Designing a minibinder for a sterol-binding domain protein

The target is a sterol-binding domain-containing protein from Ahrensiaceae, or possibly one domain of it.

Target sequence: MSQTRPADPTVRQIIAAMPERFNAEVAGPLKAIIQFRLDGEQGGEWYADIADGKCALIEGRRDDASITLKMAAATYVDMVMGRITGQNAFFTRKLTYKGDISLAIRLHKLFRPPEAAELEASA

Starting binder, 89 residues: SGFYKFSKEQNEVLFELMDKLFDYIDGDIDISELKKFLKKHEKILKKVLKPFFKQLREWVKDDPELLKLYKKFIKIVEKNVKGVDLDDD

Co-folded model of the target and the binder:
Amino acid sequence: MSQTRPADPTVRQIIAAMPERFNAEVAGPLKAIIQFRLDGEQGGEWYADIADGKCALIEGRRDDASITLKMAAATYVDMVMGRITGQNAFFTRKLTYKGDISLAIRLHKLFRPPEAAELEASA
Amino acid sequence: SGFYKFSKEQNEVLFELMDKLFDYIDGDIDISELKKFLKKHEKILKKVLKPFFKQLREWVKDDPELLKLYKKFIKIVEKNVKGVDLDDD
């Protein structure tokens, strides 16, 4: 069973902060459902509903997702904390995608990296 | 924008290509199975490989280890799909 360190934010804290990290300028007119499937401790399913320059995070599953990301919850925390990049996670097979591959590649530009203060405040 | 948009079928083939390339490098499939996949989708791949690998290069260019793997993928694909030139570095 994987555990986060005491200093790491929880998956739920990170997910809750995700809309604030959304880059509306990069998204432009993008309309997409991005499904997250996180495995293991703190795992679960959430989706980002992107439209009109806004991003909402909803717990649950959508059958019509534009893209689905699958990874261990610990990998997701590591990505958010800057320990690995999404590119590295994909190329080491810690992160898999299904759906629109160009959107998958673009995702790192849609959500800015979190700053330490944002993660500490969310913790 | 540098963002290339692929159709649903093109996306499915590209994701399967990545899986096959990983599996081949890891030794989970042999060259015969990889070639069978490449031949099956040859028409689609010839249309999408160059813009796809161009996007991948921009994605990985700042990570030397990922760029090394990217170049390995390029060599495998160019050797086994005739008439494509994916990287002119």

The target's site combines hydrophobic helical residues (Phe90, Phe91, Ile101 and Ile105) with Tyr97 on a strand and polar neighbours such as Gln87, Arg93, Ser102 and Arg106. Nothing here is measured: all structures and effects on binding are computed predictions. Every mutation is in the binder, and each mutant is built from and compared with the best design so far, called the reference.

Does tyrosine in place of Phe22 rate as positive, negative or null for affinity?

Prediction: Null, most likely. Either ring on helix 1 lies against the target's Phe91 and Arg93. Tyrosine adds a hydrogen bond to the Phe91 backbone, which may only repay the cost of taking its hydroxyl out of water. The reference keeps Phe22.

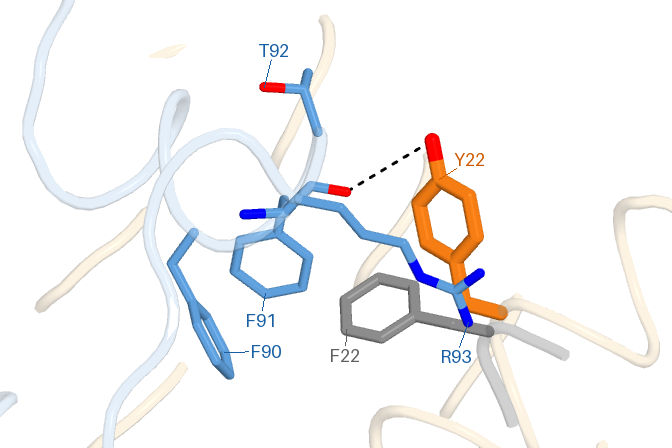
Tyrosine (orange) in place of Phe22 (gray), with target residues Phe90, Phe91 and Arg93 in blue. Dashes in these pictures mark polar contacts in a single prediction; some don't hold up in repeat predictions, and the text doesn't count them.

Does isoleucine in place of Phe3 favour binding or disfavour it?

Prediction: Neither, it seems. In the binder's opening loop, phenylalanine touches the target's Ser102 and Arg106, while isoleucine reaches only Arg106. The Ser102 contact appears dispensable, and the reference stands.

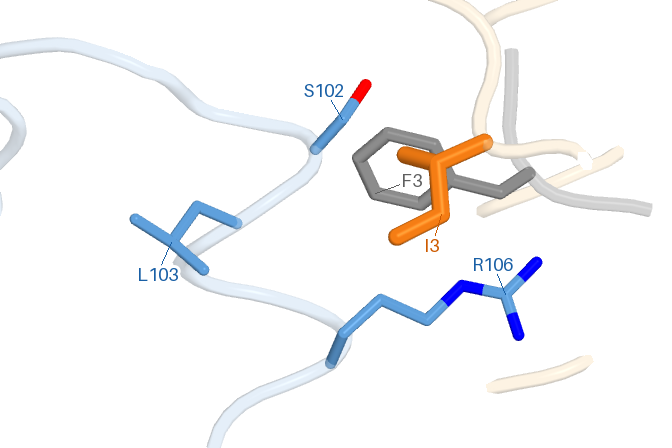
Isoleucine in place of Phe3, with target Ser102, Leu103 and Arg106.

Would isoleucine in place of Met18 be a gain or a loss for binding?

Prediction: Neither one. Methionine on helix 1 meets the target's Phe90 and Phe91, and the shorter, branched isoleucine keeps only Phe90. Other binder residues around Phe91 may cover it well enough. Met18 stays.

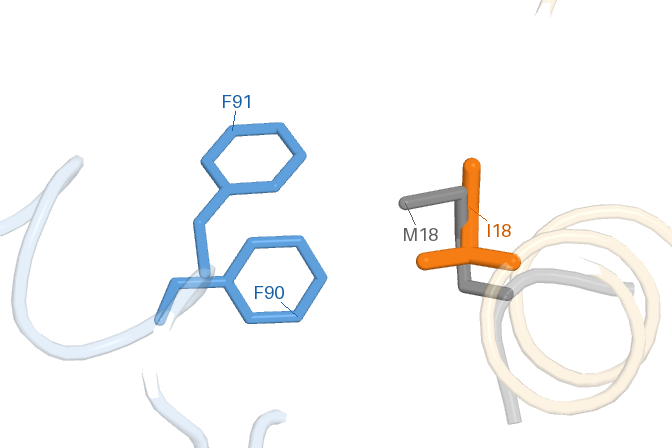
Isoleucine in place of Met18, with target Phe90 and Phe91.

What does alanine in place of Leu56 do to complex formation?

Prediction: Complex formation is disfavoured. Leucine on helix 2 rests against the target's Phe91, whereas the mutant cannot be placed reliably on the target. A lone methyl group probably leaves a hydrophobic gap, and Leu56 is kept.

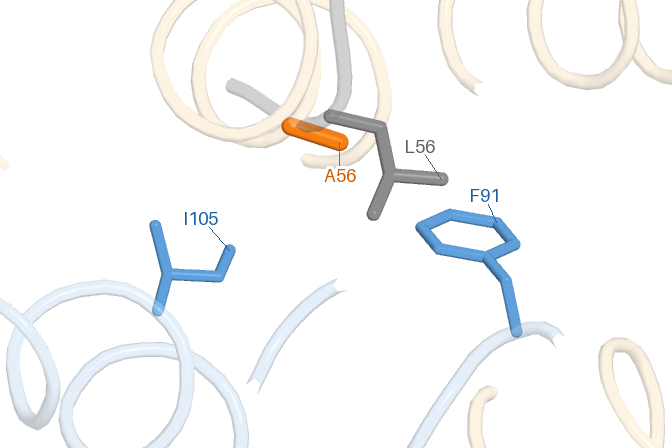
Alanine in place of Leu56, with target Phe91 and Ile105.

Is tyrosine in place of Phe15 expected to enhance or reduce affinity?

Prediction: Expected to do neither. Phenylalanine on helix 1 contacts the target's Tyr97, Lys98 and Ile101. The more polar tyrosine retains only Tyr97, at no evident cost in this design. The reference is unchanged.

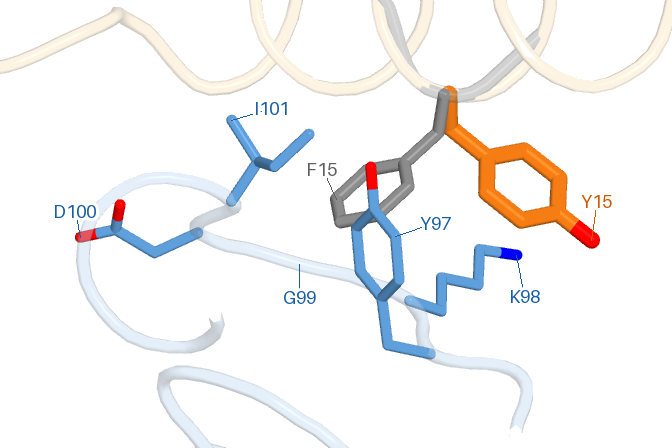
Tyrosine in place of Phe15, with target Tyr97, Lys98 and Ile101.

Is phenylalanine in place of Leu56 positive, negative or null for affinity?

Prediction: Negative, most likely. Leucine's contact with the target's Phe91 gives way to an uncertain binding arrangement. Since alanine also fares worse, the space here seems to suit leucine's size and shape, and a rigid ring may crowd it. Leucine remains.

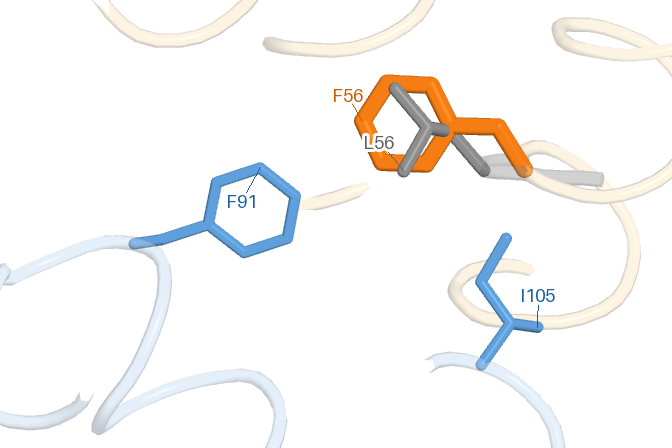
Phenylalanine in place of Leu56, with target Phe91 and Ile105.

Does tyrosine in place of Phe3 favour binding or disfavour it?

Prediction: Favours it. Like isoleucine, tyrosine keeps the target's Arg106 and loses Ser102, so the contacts alone do not explain the gain. A ring with a polar tip may suit this loop position beside an arginine. Tyr3 joins the reference.

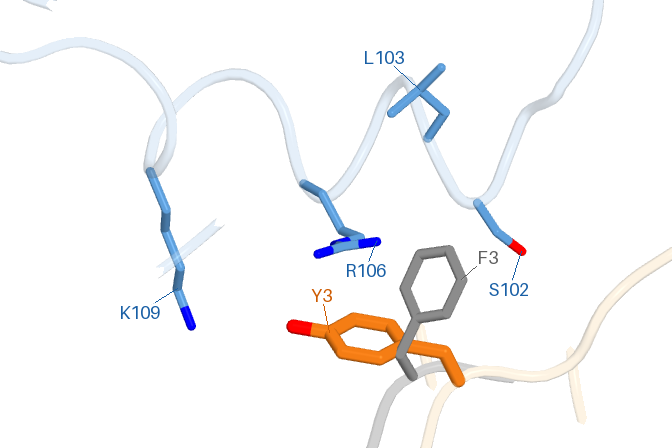
Tyrosine in place of Phe3, with target Ser102, Arg106 and Lys109.

With Tyr3 present, would tyrosine in place of Phe15 be a gain or a loss for binding?

Prediction: A loss. The ring again keeps the target's Tyr97 and gives up Lys98 and Ile101. This time binder Leu14 also leaves Ile101, and binder Phe22 loses a contact that the reference makes with target Phe90. Helix 1 may sit less snugly, suggesting that a mutation's cost can depend on the rest of the sequence. Phe15 stays.

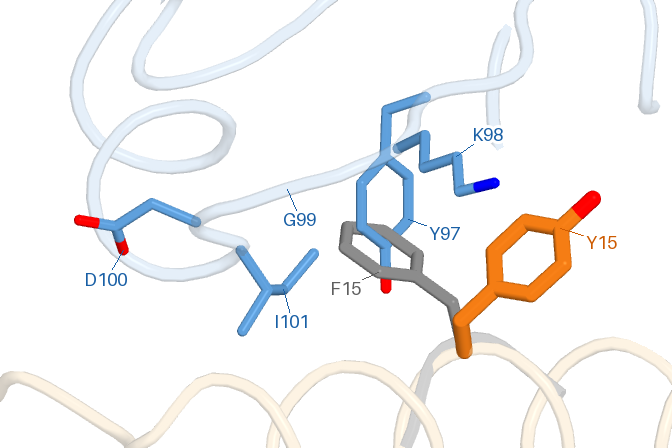
Tyrosine in place of Phe15, with the target stretch from Tyr97 to Ile101.

How does asparagine in place of Trp59 affect complex formation?

Prediction: Complex formation is strongly disfavoured. From helix 2, tryptophan spans the target's Gln87, Phe90, Phe91 and Ile105, and its backbone hydrogen-bonds to Gln87. No dependable complex emerges with asparagine, which is probably too small and polar to cover this patch. Trp59 is retained.

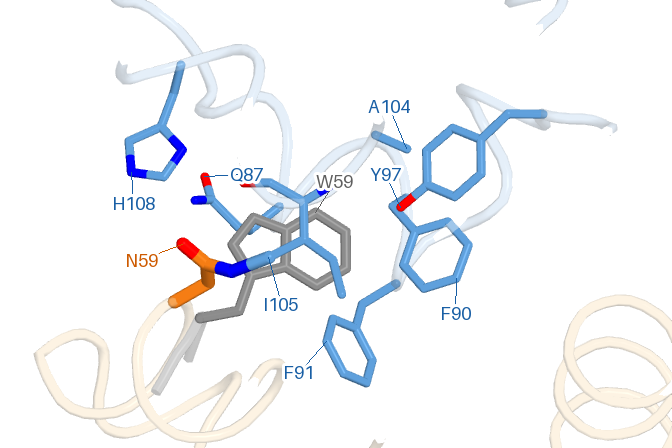
Asparagine in place of Trp59, with target Gln87, Phe90, Phe91 and Ile105.

Is methionine in place of Gln55 expected to enhance or reduce affinity?

Prediction: Expected to enhance it. Glutamine on helix 2 hydrogen-bonds to the target's Ser102, while methionine simply leans against that residue. A flexible nonpolar chain may be cheaper to bury than an amide, outweighing the lost bond. Met55 is carried forward with Tyr3.

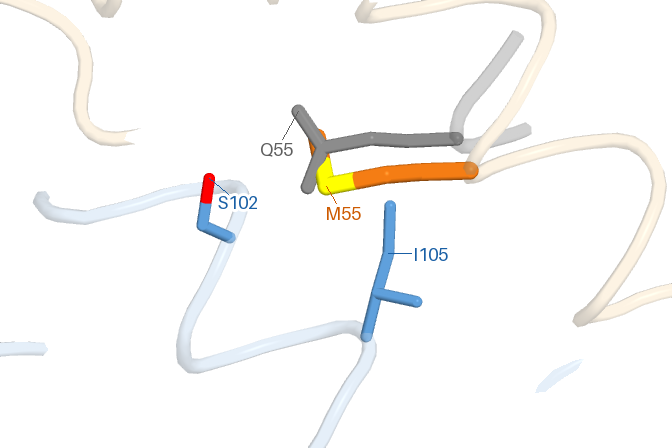
Methionine in place of Gln55, with target Ser102 and Ile105.

Does tyrosine in place of Asn11 rate as positive, negative or null for affinity?

Prediction: Strongly negative, most likely. Asparagine on helix 1 nestles against the target's Gly99 and Asp100 and hydrogen-bonds to the Ile101 backbone. The mutant has no trustworthy placement, plausibly because a bulky ring can neither fit there nor reproduce that bond. Asn11 stays.

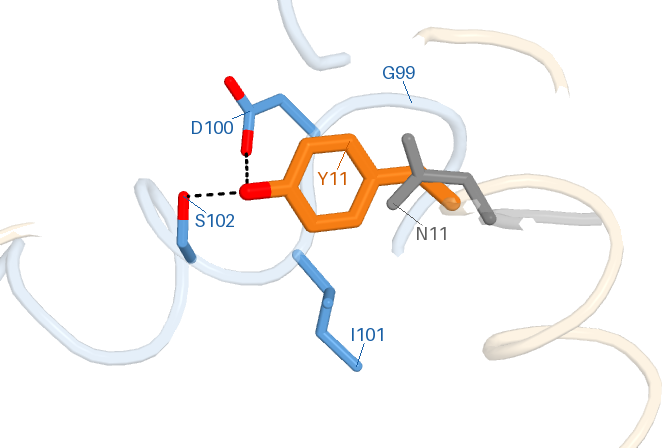
Tyrosine in place of Asn11, with target Gly99, Asp100 and Ile101.

Does methionine in place of Phe22 favour binding or disfavour it?

Prediction: Favours it. Methionine touches the target's Phe90, Phe91 and Arg93, just as phenylalanine does in the reference. Elsewhere, binder Tyr3 gains contact with target Ser102, and binder Trp59 with target Tyr97. A flexible chain may let the interface settle better than either ring tried here. Met22 enters the reference.

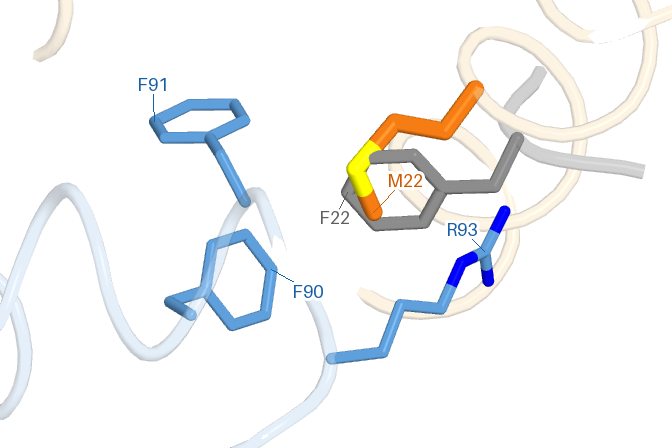
Methionine in place of Phe22, with target Phe90, Phe91 and Arg93.

Would histidine in place of Phe15 be a gain or a loss for binding?

Prediction: Neither one. Histidine preserves the contacts with the target's Tyr97 and Ile101 and adds a hydrogen bond to the Gly99 backbone, but binder Met22 loses target Arg93. These changes may cancel, and the mutation is not adopted.

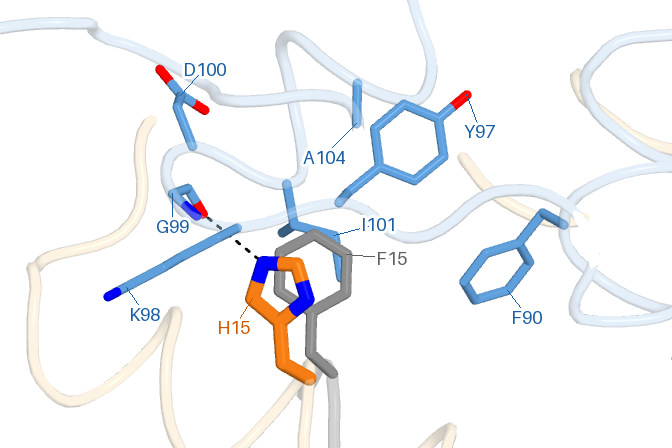
Histidine in place of Phe15, with target Tyr97, Gly99 and Ile101.

What does serine in place of Asp19 do to complex formation?

Prediction: It leaves complex formation about the same. This helix 1 aspartate forms a salt bridge with the target's Arg93 in the starting design but only grazes it in the reference, as does serine. Its charge seems to contribute little by now. Asp19 remains.

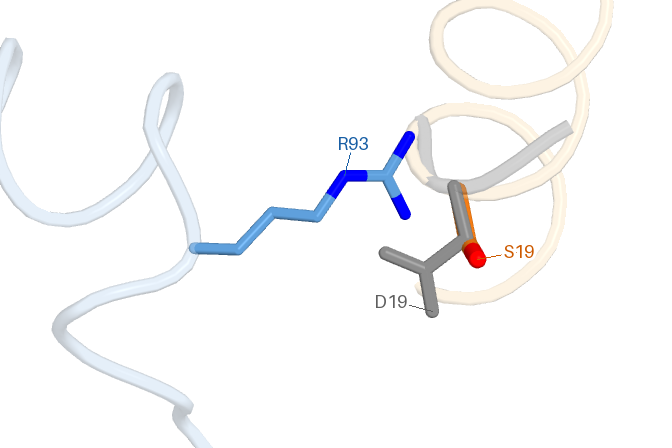
Serine in place of Asp19, with target Arg93.

Is isoleucine in place of Val60 expected to enhance or reduce affinity?

Prediction: Expected to do neither. Valine on helix 2 touches the target's Phe91, and the slightly longer isoleucine touches Gln87 instead. The exchange looks even, and Val60 is kept.

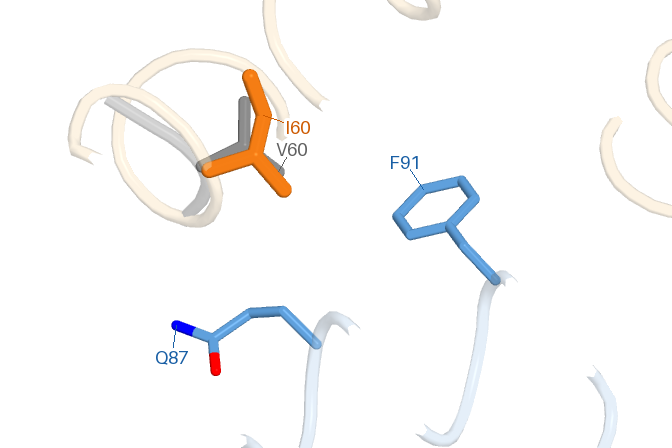
Isoleucine in place of Val60, with target Gln87 and Phe91.

Is tyrosine in place of Asp19 positive, negative or null for affinity?

Prediction: Null, most likely. A glancing contact with the target's Arg93 is traded for packing against Phe90. With serine also neutral, the position appears tolerant of very different side chains. The reference stands.

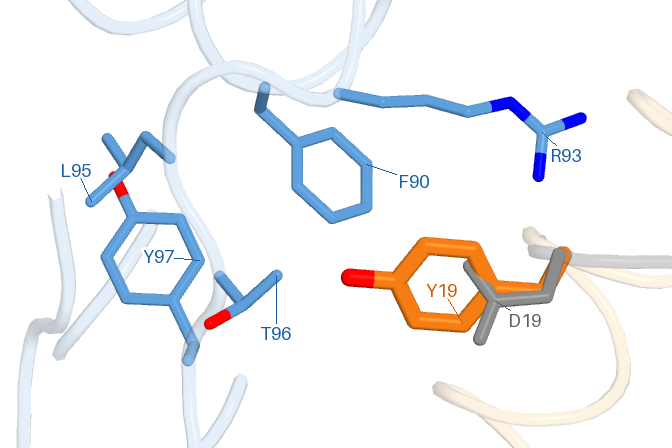
Tyrosine in place of Asp19, with target Phe90, Arg93 and Tyr97.

Does asparagine in place of Asp23 favour binding or disfavour it?

Prediction: Neither, it seems. A salt bridge from helix 1 to the target's Arg93 becomes a hydrogen bond. That may suffice because binder Asp26 also offers the arginine a negative charge. Asp23 stays.

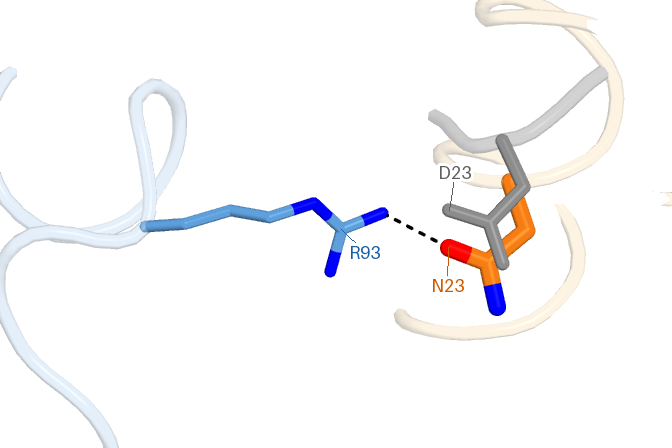
Asparagine in place of Asp23, with target Arg93.

The best design overall has tyrosine in place of Phe3, methionine in place of Phe22 and methionine in place of Gln55. It is predicted to be far better than the starting binder, and its interface is modelled with confidence.

Final binder: SGYYKFSKEQNEVLFELMDKLMDYIDGDIDISELKKFLKKHEKILKKVLKPFFKMLREWVKDDPELLKLYKKFIKIVEKNVKGVDLDDD

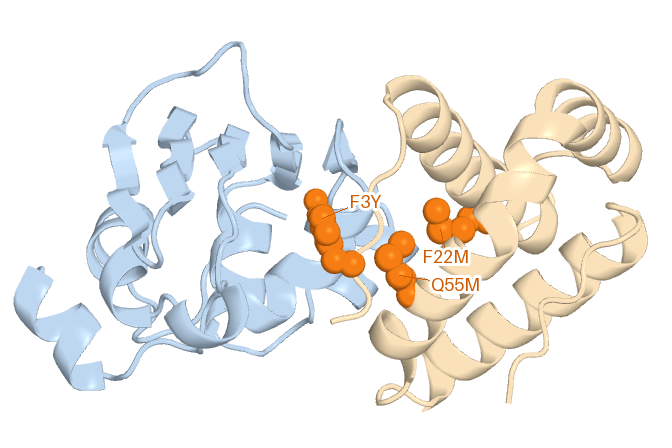
The final complex, with the target pale blue, the binder pale orange and the mutated side chains as orange spheres.

The predictions favour a binder that covers the target's hydrophobic patch with Trp59 and meets the Ile101 backbone with a compact hydrogen-bonding Asn11. They also prefer leucine at binder position 56, although it has no direct target contact in the final model and may support the binder's own packing. In that model, binder Phe6, Leu14, Phe15 and Phe52 surround target Ile101, while binder Val60, Leu66, Leu69 and Phe73 surround target Phe91.

Around this core, predicted binding benefits from tyrosine at position 3 beside target Arg106, and from flexible, nonpolar methionines at position 22 beside Phe90 and Phe91 and at position 55 beside Ser102. Binder Asp23 and Asp26 pair with target Arg93, though a neutral amide serves about as well at 23. The predictions argue against a small polar residue at 59, a bulky ring at 11, alanine or phenylalanine at 56, and tyrosine at 15 once Tyr3 is present. They give no reason to expect tighter binding from an added hydrogen bond or contact alone.